User: Which surface of the target does this 94-residue minibinder cover? The target is a bacterial xylose isomerase-like TIM barrel domain-containing protein.

Target: MARDRFAFIRTLVELQDLLLNIGLANVGYVLDTFHWHCAEDSVEQILALDPASIASVDLNDARADLSRDAQIDGSRHLPLATGVIDLKSFLQALVQINYTGPIRAEPFNQALNDMDNEAALAATHKAMSAAFTLVR

Starting binder: SARVLYHLAPLLEGASPDDHALVRLGRGPDPDDPSRPNVDYIVFTFRLGGVDLEIRVVDGIVRIRDADGRLLAEVPEADAAAAIDEVVRRERAR

A model of the two together, with the target as the first chain:
């Protein structure tokens, strides 16, 4: 595919314009740190978003053993586990636009899936608490 | 393209508070073709009248799946409106 990050950027802006034109409160979009990182999107693109159109945010991290273009959508990490995704800049941008909606972990990680539920919940809570500390 | 949203929006006008569409933009492996490791995709999570659908758009092809991941339709984007209406009507009748 000849598309690059400029095509992705235009698609996100187009989506926001469509949502504003539609004007329905029950339509929104999900910001995902994995896809933001893999598309080489910028902080400026987040700062340009209307927070009312953001329905939720998914936090995660990327594999340190893979290049950006080789990342695997179904094989991620909990937030901050690898430090590959610039979560601090991402979360600071959300604070700056006054986003107050839901934020969830989406690690898509087999080792986490293999844990018993209590251990997986504890690991996830620890990762999310650490991520939120980045913007205190 | 994100223009599939123009087909969903009329269905959501005047809908109940539980009816919604969530849009996700992403890049990753095509789940329907493993030889394509990095495609740009748009995913709609769509609820209308108790019907839950995933609507994924990749390279101008729209694939509609139910909550269990069963493929319900696969059409060019130009036919998306008719396909979504048909799937919603069919799923409500079940």
């Amino acid at each position: 595919m000849a598309r690059d990050r400029f095509a992705f950027i235009r698609t996100l802006v187009e989506l926001q314009d469509l949502l504003l034109n539609i004007g329905l409160a029950n339509v929104g979009y999900v910001l995902d740190t994995f896809h933001w990182h893999c598309a080489e999107d910028s902080v400026e693109q987040i700062l340009a978003l209307d927070p009312a159109s953001i329905a939720s945010v998914d936090l995660n991290d990327a594999r340190a053993d893979l290049s950006r273009d080789a990342q695997i959508d179904g094989s991620r990490h909990l937030p901050l586990a690898t430090g590959v995704i610039d979560l601090k800049s991402f979360l600071q941008a959300l604070v700056q636009i006054n986003y107050t909606g839901p934020i969830r972990a989406e690690p898509f990680n087999q080792a986490l899936n293999d844990m018993d539920n209590e251990a997986a919940l504890a690991a996830t809570h620890k990762a999310m608490s650490a991520a939120f500390t980045l913007v205190r | 393209s994100a223009r599939v949203l123009y087909h969903l929006a009329p269905l959501l006008e005047g809908a109940s508070p539980d009816d919604h569409a969530l849009v996700r933009l992403g890049r990753g492996p095509d789940p329907d073709d493993p030889s394509r490791p990095n495609v740009d995709y748009i995913v709609f999570t769509f609820r209308l009248g108790g019907v839950d659908l995933e609507i994924r758009v990749v390279d101008g092809i729209v694939r509609i799946r139910d909550a269990d991941g069963r493929l319900l339709a696969e059409v060019p984007e130009a036919d998306a409106a008719a396909a979504i209406d048909e799937v919603v009507r069919r799923e409500r009748a079940r």

Advisor: It covers a target strand, a largely hydrophobic helix face and nearby loops. The binder pairs its first strand with that strand and lays its first helix alongside. All structures and binding changes here are computed, with no experimental confirmation. Each variant is compared with the parent sequence, the best binder up to that point.

User: What does Ala21→Val do in the binder's first strand?

Advisor: Predicted binding is about the same, so the parent sequence stays. Like alanine, valine touches target Val27 and forms backbone hydrogen bonds with target Asn26 and Gly28. Binder Leu22 gains a contact with target Val30, while the binder's helix loses some, including Arg3's salt bridge to target Glu14.

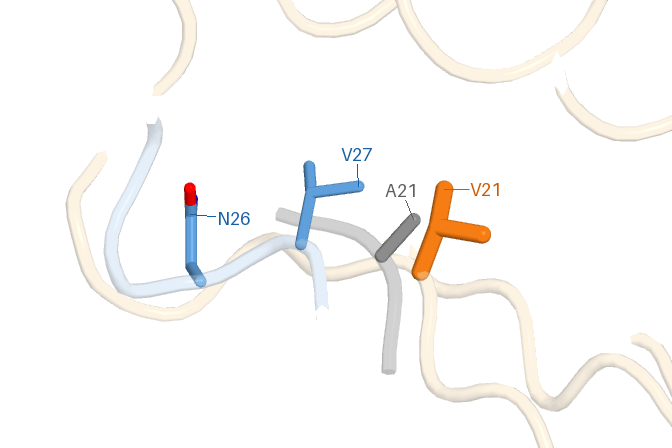
Ala21→Val, with the old side chain gray, the new one orange and target Asn26 and Val27 blue. The close-ups each come from a single predicted structure, whose polar contacts are dashed; the discussion ignores those that don't recur across predictions.

User: And Leu5→Pro, in the first helix?

Advisor: The modelled interaction gets much weaker. Leucine nestles against target Leu19, Ile22 and Val27, whereas the variant has no reliable placement. Proline probably both removes that hydrophobic packing and distorts the helix.

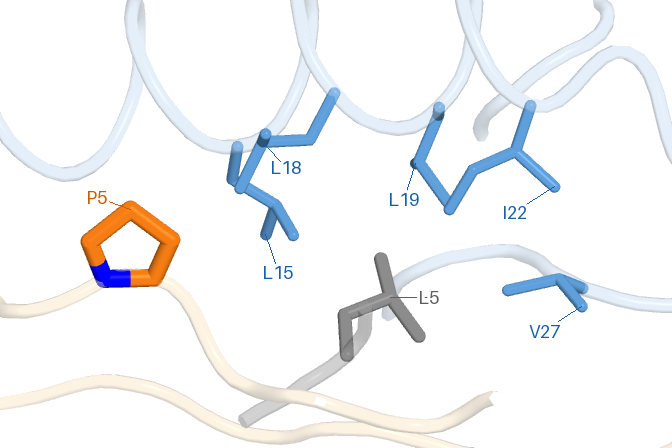
Leu5→Pro overlaid on the parent pose, near target Leu19, Ile22 and Val27.

User: What about Leu12→Tyr, further along that helix?

Advisor: Predicted binding is weaker. Leucine only grazes target Leu24, Asn26 and Val27, and the variant's position is uncertain, so contacts explain little. The larger ring may be hard to accommodate.

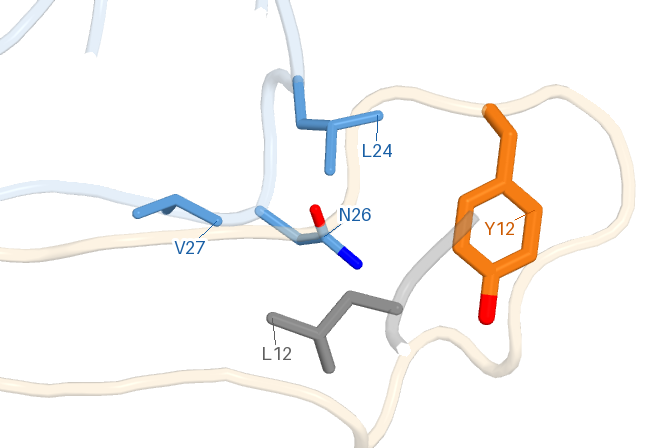
Leu12→Tyr overlaid on the parent pose, beside target Leu24, Asn26 and Val27.

User: How does Arg24→Pro fare in the first strand?

Advisor: Predicted binding is far weaker. Arginine lies against target Val30 and forms a salt bridge with target Asp58. No dependable complex emerges with proline, which lacks the charge and probably disrupts the strand.

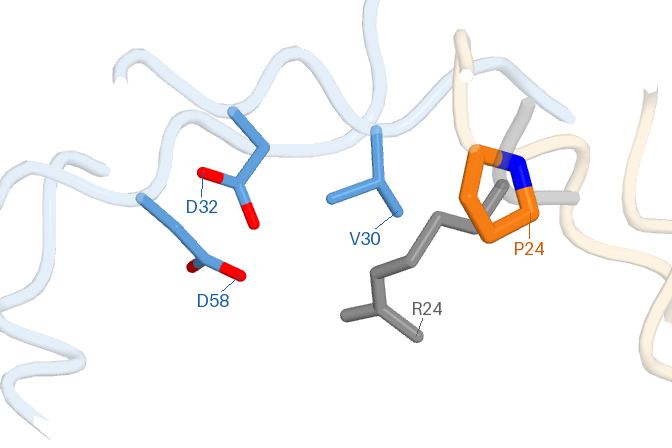
Arg24→Pro with target Val30, Asp32 and Asp58.

User: And Ala21→Pro?

Advisor: The modelled interaction becomes far weaker, with no clear binding arrangement. Proline has no amide hydrogen to donate, so it likely breaks alanine's backbone pairing with target Asn26 and Gly28.

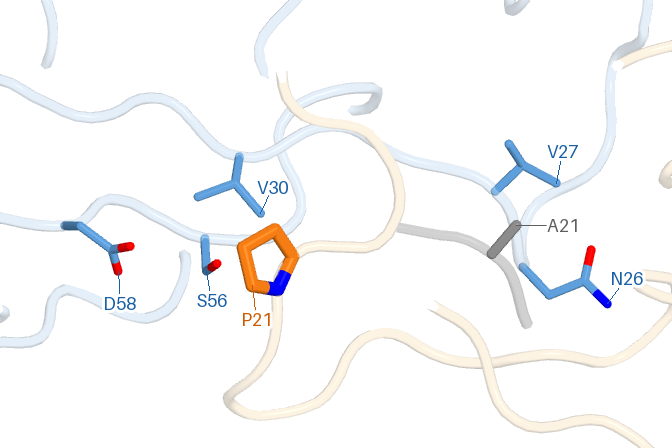
Ala21→Pro overlaid on the parent pose, with target Asn26, Val27 and Val30.

User: What happens with Leu12→Pro?

Advisor: Predicted binding is much weaker, and the binder cannot be placed with confidence. Since leucine only brushes the target here, damage to the binder's helix is a likelier cause than lost contact.

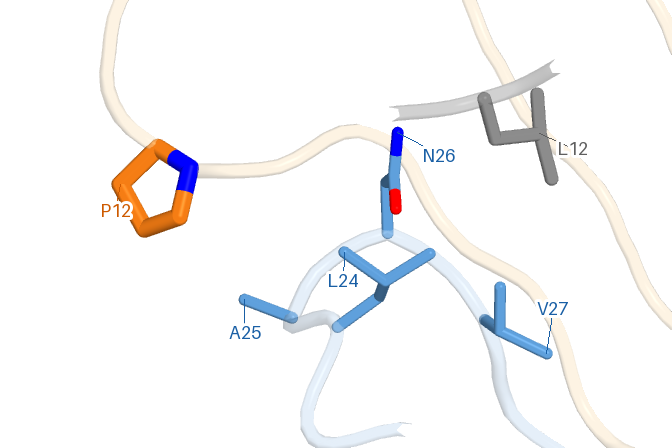
Leu12→Pro overlaid on the parent pose, near target Leu24, Asn26 and Val27.

User: What does Ala21→Ser give?

Advisor: It gives weaker predicted binding and an uncertain pose. Serine can still make backbone hydrogen bonds, but its polar hydroxyl may be unwelcome where alanine's methyl group meets target Val27.

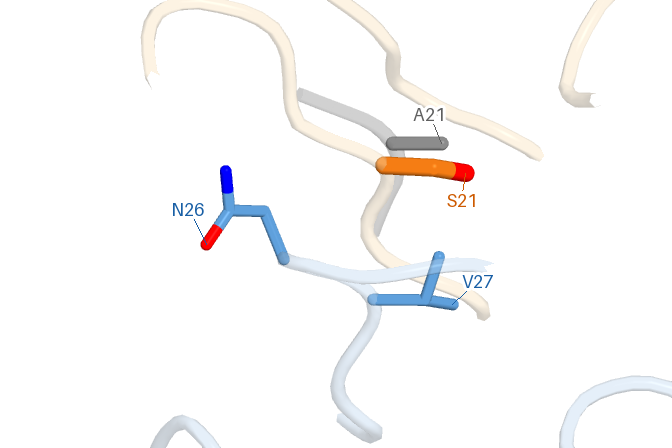
Ala21→Ser beside target Asn26 and Val27.

User: How about Leu5→Thr?

Advisor: The modelled interaction gets far weaker, leaving no trustworthy pose. Threonine is shorter, more polar and less suited to helices, so it probably cannot replace leucine against target Leu19, Ile22 and Val27.

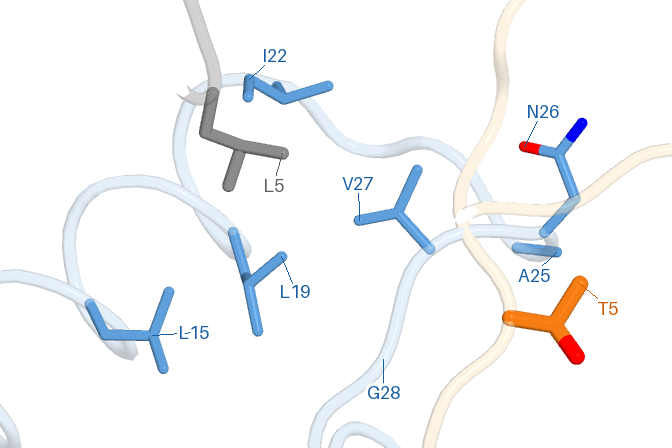
Leu5→Thr overlaid on the parent pose, with target Leu19, Ile22 and Val27.

User: And Leu5→Tyr?

Advisor: Here too predicted binding is much weaker and the placement unresolved. Tyrosine may be too bulky or polar for leucine's patch. Together with proline and threonine, it suggests that this site needs both the shape and the hydrophobicity of leucine.

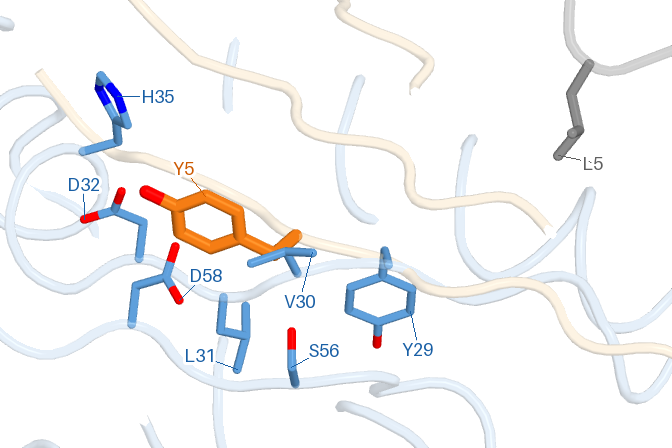
Leu5→Tyr overlaid on the parent pose, with target Tyr29, Val30, Asp32 and His35.

User: What does Gly26→Val do in the first strand?

Advisor: The modelled interaction is essentially unchanged, and the substitution is not kept. Glycine skims target Phe8 and His35, while valine rests against His35. Other contacts come and go, and losses such as binder Tyr41's hydrogen bond to target Asp73 may offset the gains.

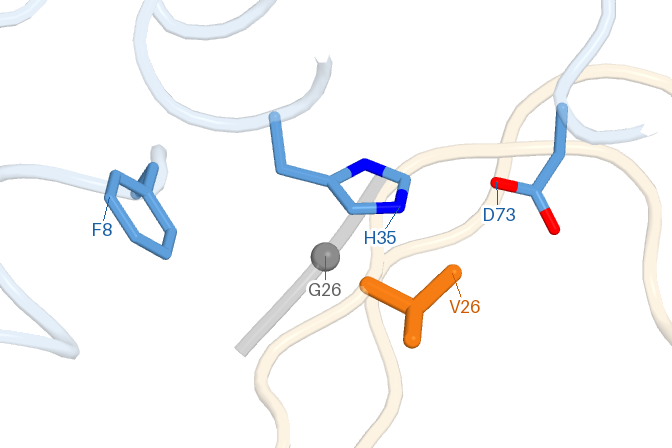
Gly26→Val with target Phe8, His35 and Asp73.

User: What about Ala21→Leu?

Advisor: Predicted binding is stronger, and this variant becomes the parent sequence. Leucine keeps the backbone bonds to target Asn26 and Gly28 and the contact with Val27. Changes elsewhere match the Val21 variant, except that binder Leu12 now also meets target Val27. A longer nonpolar side chain may fill this hydrophobic junction better than alanine or valine, though the contacts barely distinguish them.

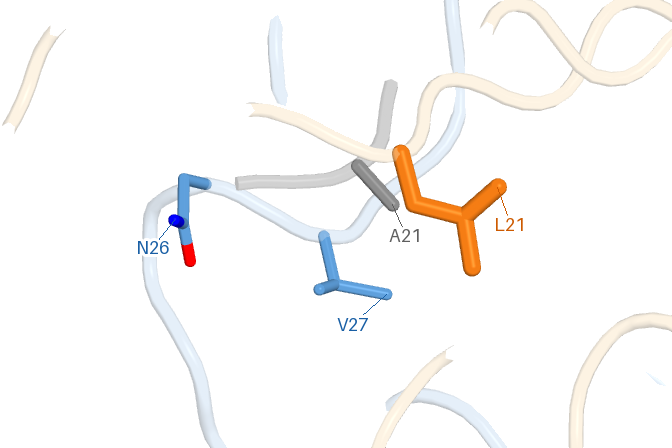
Ala21→Leu beside target Asn26 and Val27.

User: And Ala2→Val, at the start of the helix?

Advisor: Predicted binding holds level, so alanine stays. Valine settles against target Leu15, where alanine only skirts Leu15 and Leu18, but the added contact brings no evident benefit.

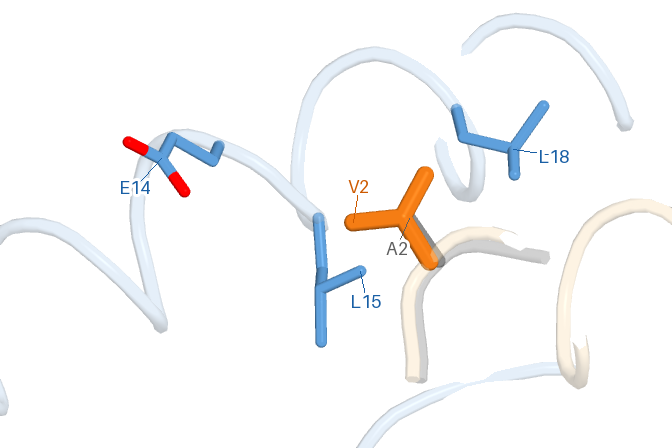
Ala2→Val with target Glu14, Leu15 and Leu18.

User: How does Asp40→Phe fare in the second strand?

Advisor: There is no clear change in the modelled interaction, and aspartate is retained. It has no steady target partner, whereas phenylalanine reaches target Phe8 and Thr11. The contacts do not explain why this fails to help.

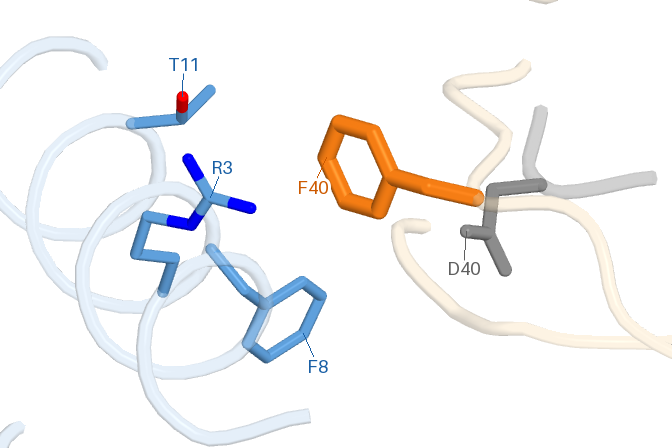
Asp40→Phe with target Arg3, Phe8 and Thr11.

User: What happens with Pro29→Ala, in the loop after the first strand?

Advisor: The modelled interaction gets much stronger, and Ala29 joins Leu21 in the parent sequence. Proline makes no lasting contact, but alanine lies against target Ala70 and Ile72 and forms a backbone hydrogen bond with target Gln71. Restoring an amide hydrogen and freeing the backbone plausibly lets the two loops pair.

The whole binder also shifts. Its helix gains contacts with target Ile22, Asn26 and Val27, while losses include binder Tyr41's hydrogen bond to target His35, so the effect may not be purely local.

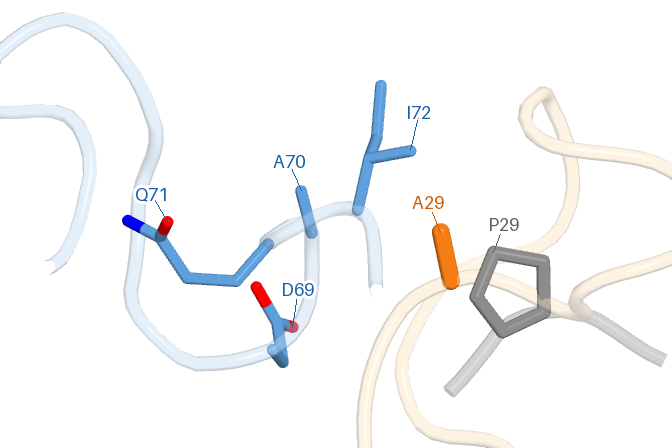
Pro29→Ala with target Asp69, Ala70, Gln71 and Ile72.

User: And Leu25→Val, in the first strand?

Advisor: Predicted binding is far weaker, so leucine stays. It contacts target Ile9, Thr11 and Leu15, whereas valine meets target Phe8 and Thr11. The binder moves, and its helix loses contacts with target Ile22 and Val27 while gaining one with Leu15. Leucine's extra reach probably helps seat strand and helix together.

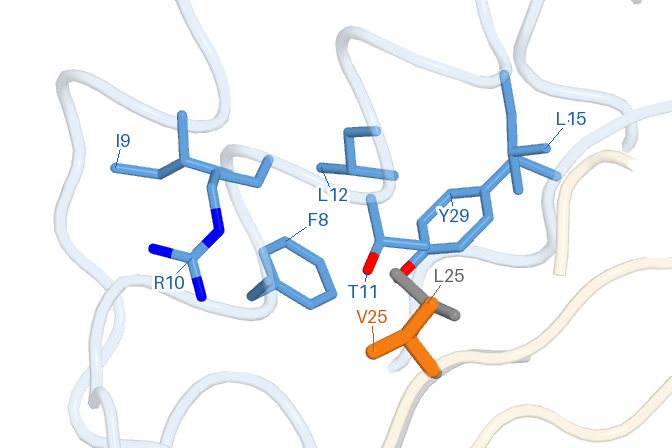
Leu25→Val among target Phe8, Ile9, Thr11 and Leu15.

User: What does Ile42→Arg do in the second strand?

Advisor: The modelled interaction gets stronger, and the substitution is carried forward. Isoleucine simply touches target Ile9. Arginine lies against target Phe8 and hydrogen-bonds to the backbone of Ile9. Its long stem and polar tip seem to suit a loop offering both a nonpolar surface and a backbone carbonyl.

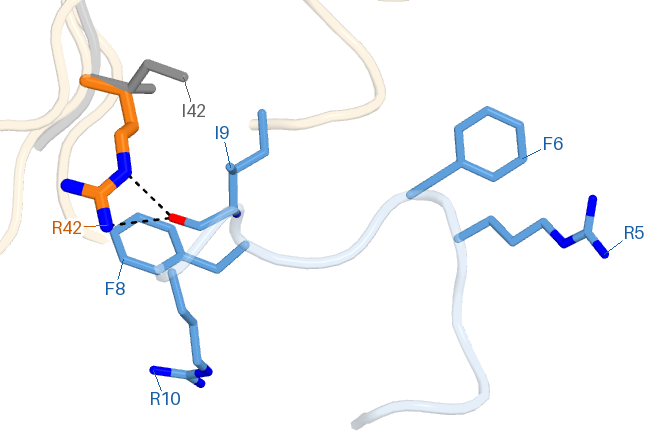
Ile42→Arg with target Phe6, Phe8, Ile9 and Arg10.

User: Which design is best overall?

Advisor: The one carrying Ala21→Leu/Pro29→Ala/Ile42→Arg. Its predicted binding is much stronger than the starting binder's, and its interface is modelled with confidence.

Final binder: SARVLYHLAPLLEGASPDDHLLVRLGRGADPDDPSRPNVDYRVFTFRLGGVDLEIRVVDGIVRIRDADGRLLAEVPEADAAAAIDEVVRRERAR

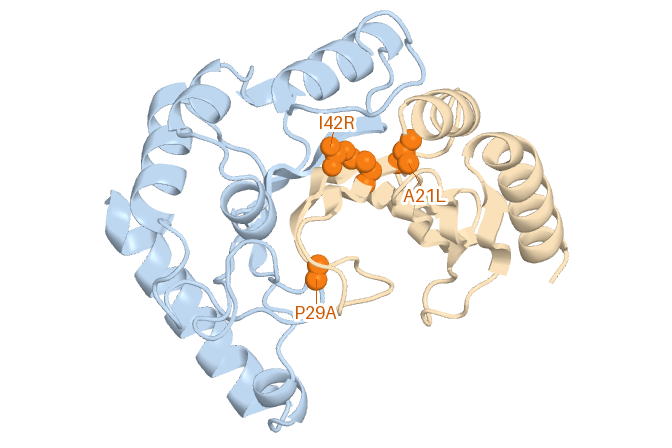
The final complex, with the target pale blue, the binder pale orange and the Ala21→Leu/Pro29→Ala/Ile42→Arg side chains as orange spheres.

User: What does this target want from a binder?

Advisor: The predictions favor a paired strand flanked by well-fitted hydrophobic side chains. The backbones of binder Leu21 and Val23 pair with target Asn26, Gly28 and Val30. Leucine is the best residue tried at binder position 5, against the target helix, at 21, beside target Val27, and at 25, reaching target Ile9 and Leu15.

Around this core, they favor a small residue with a free backbone amide at binder position 29, next to target Gln71, and a long hydrogen-bond donor at 42. Binder Arg24 supplies a salt bridge to target Asp58, although its only comparison is with proline, which does not isolate the charge.

They disfavor proline in the interface helix or paired strand, tyrosine at binder positions 5 and 12, small polar residues at 5 and 21, and shortening at 25. Extra hydrophobic contact alone, as at binder positions 2, 26 and 40, leaves predicted binding about the same.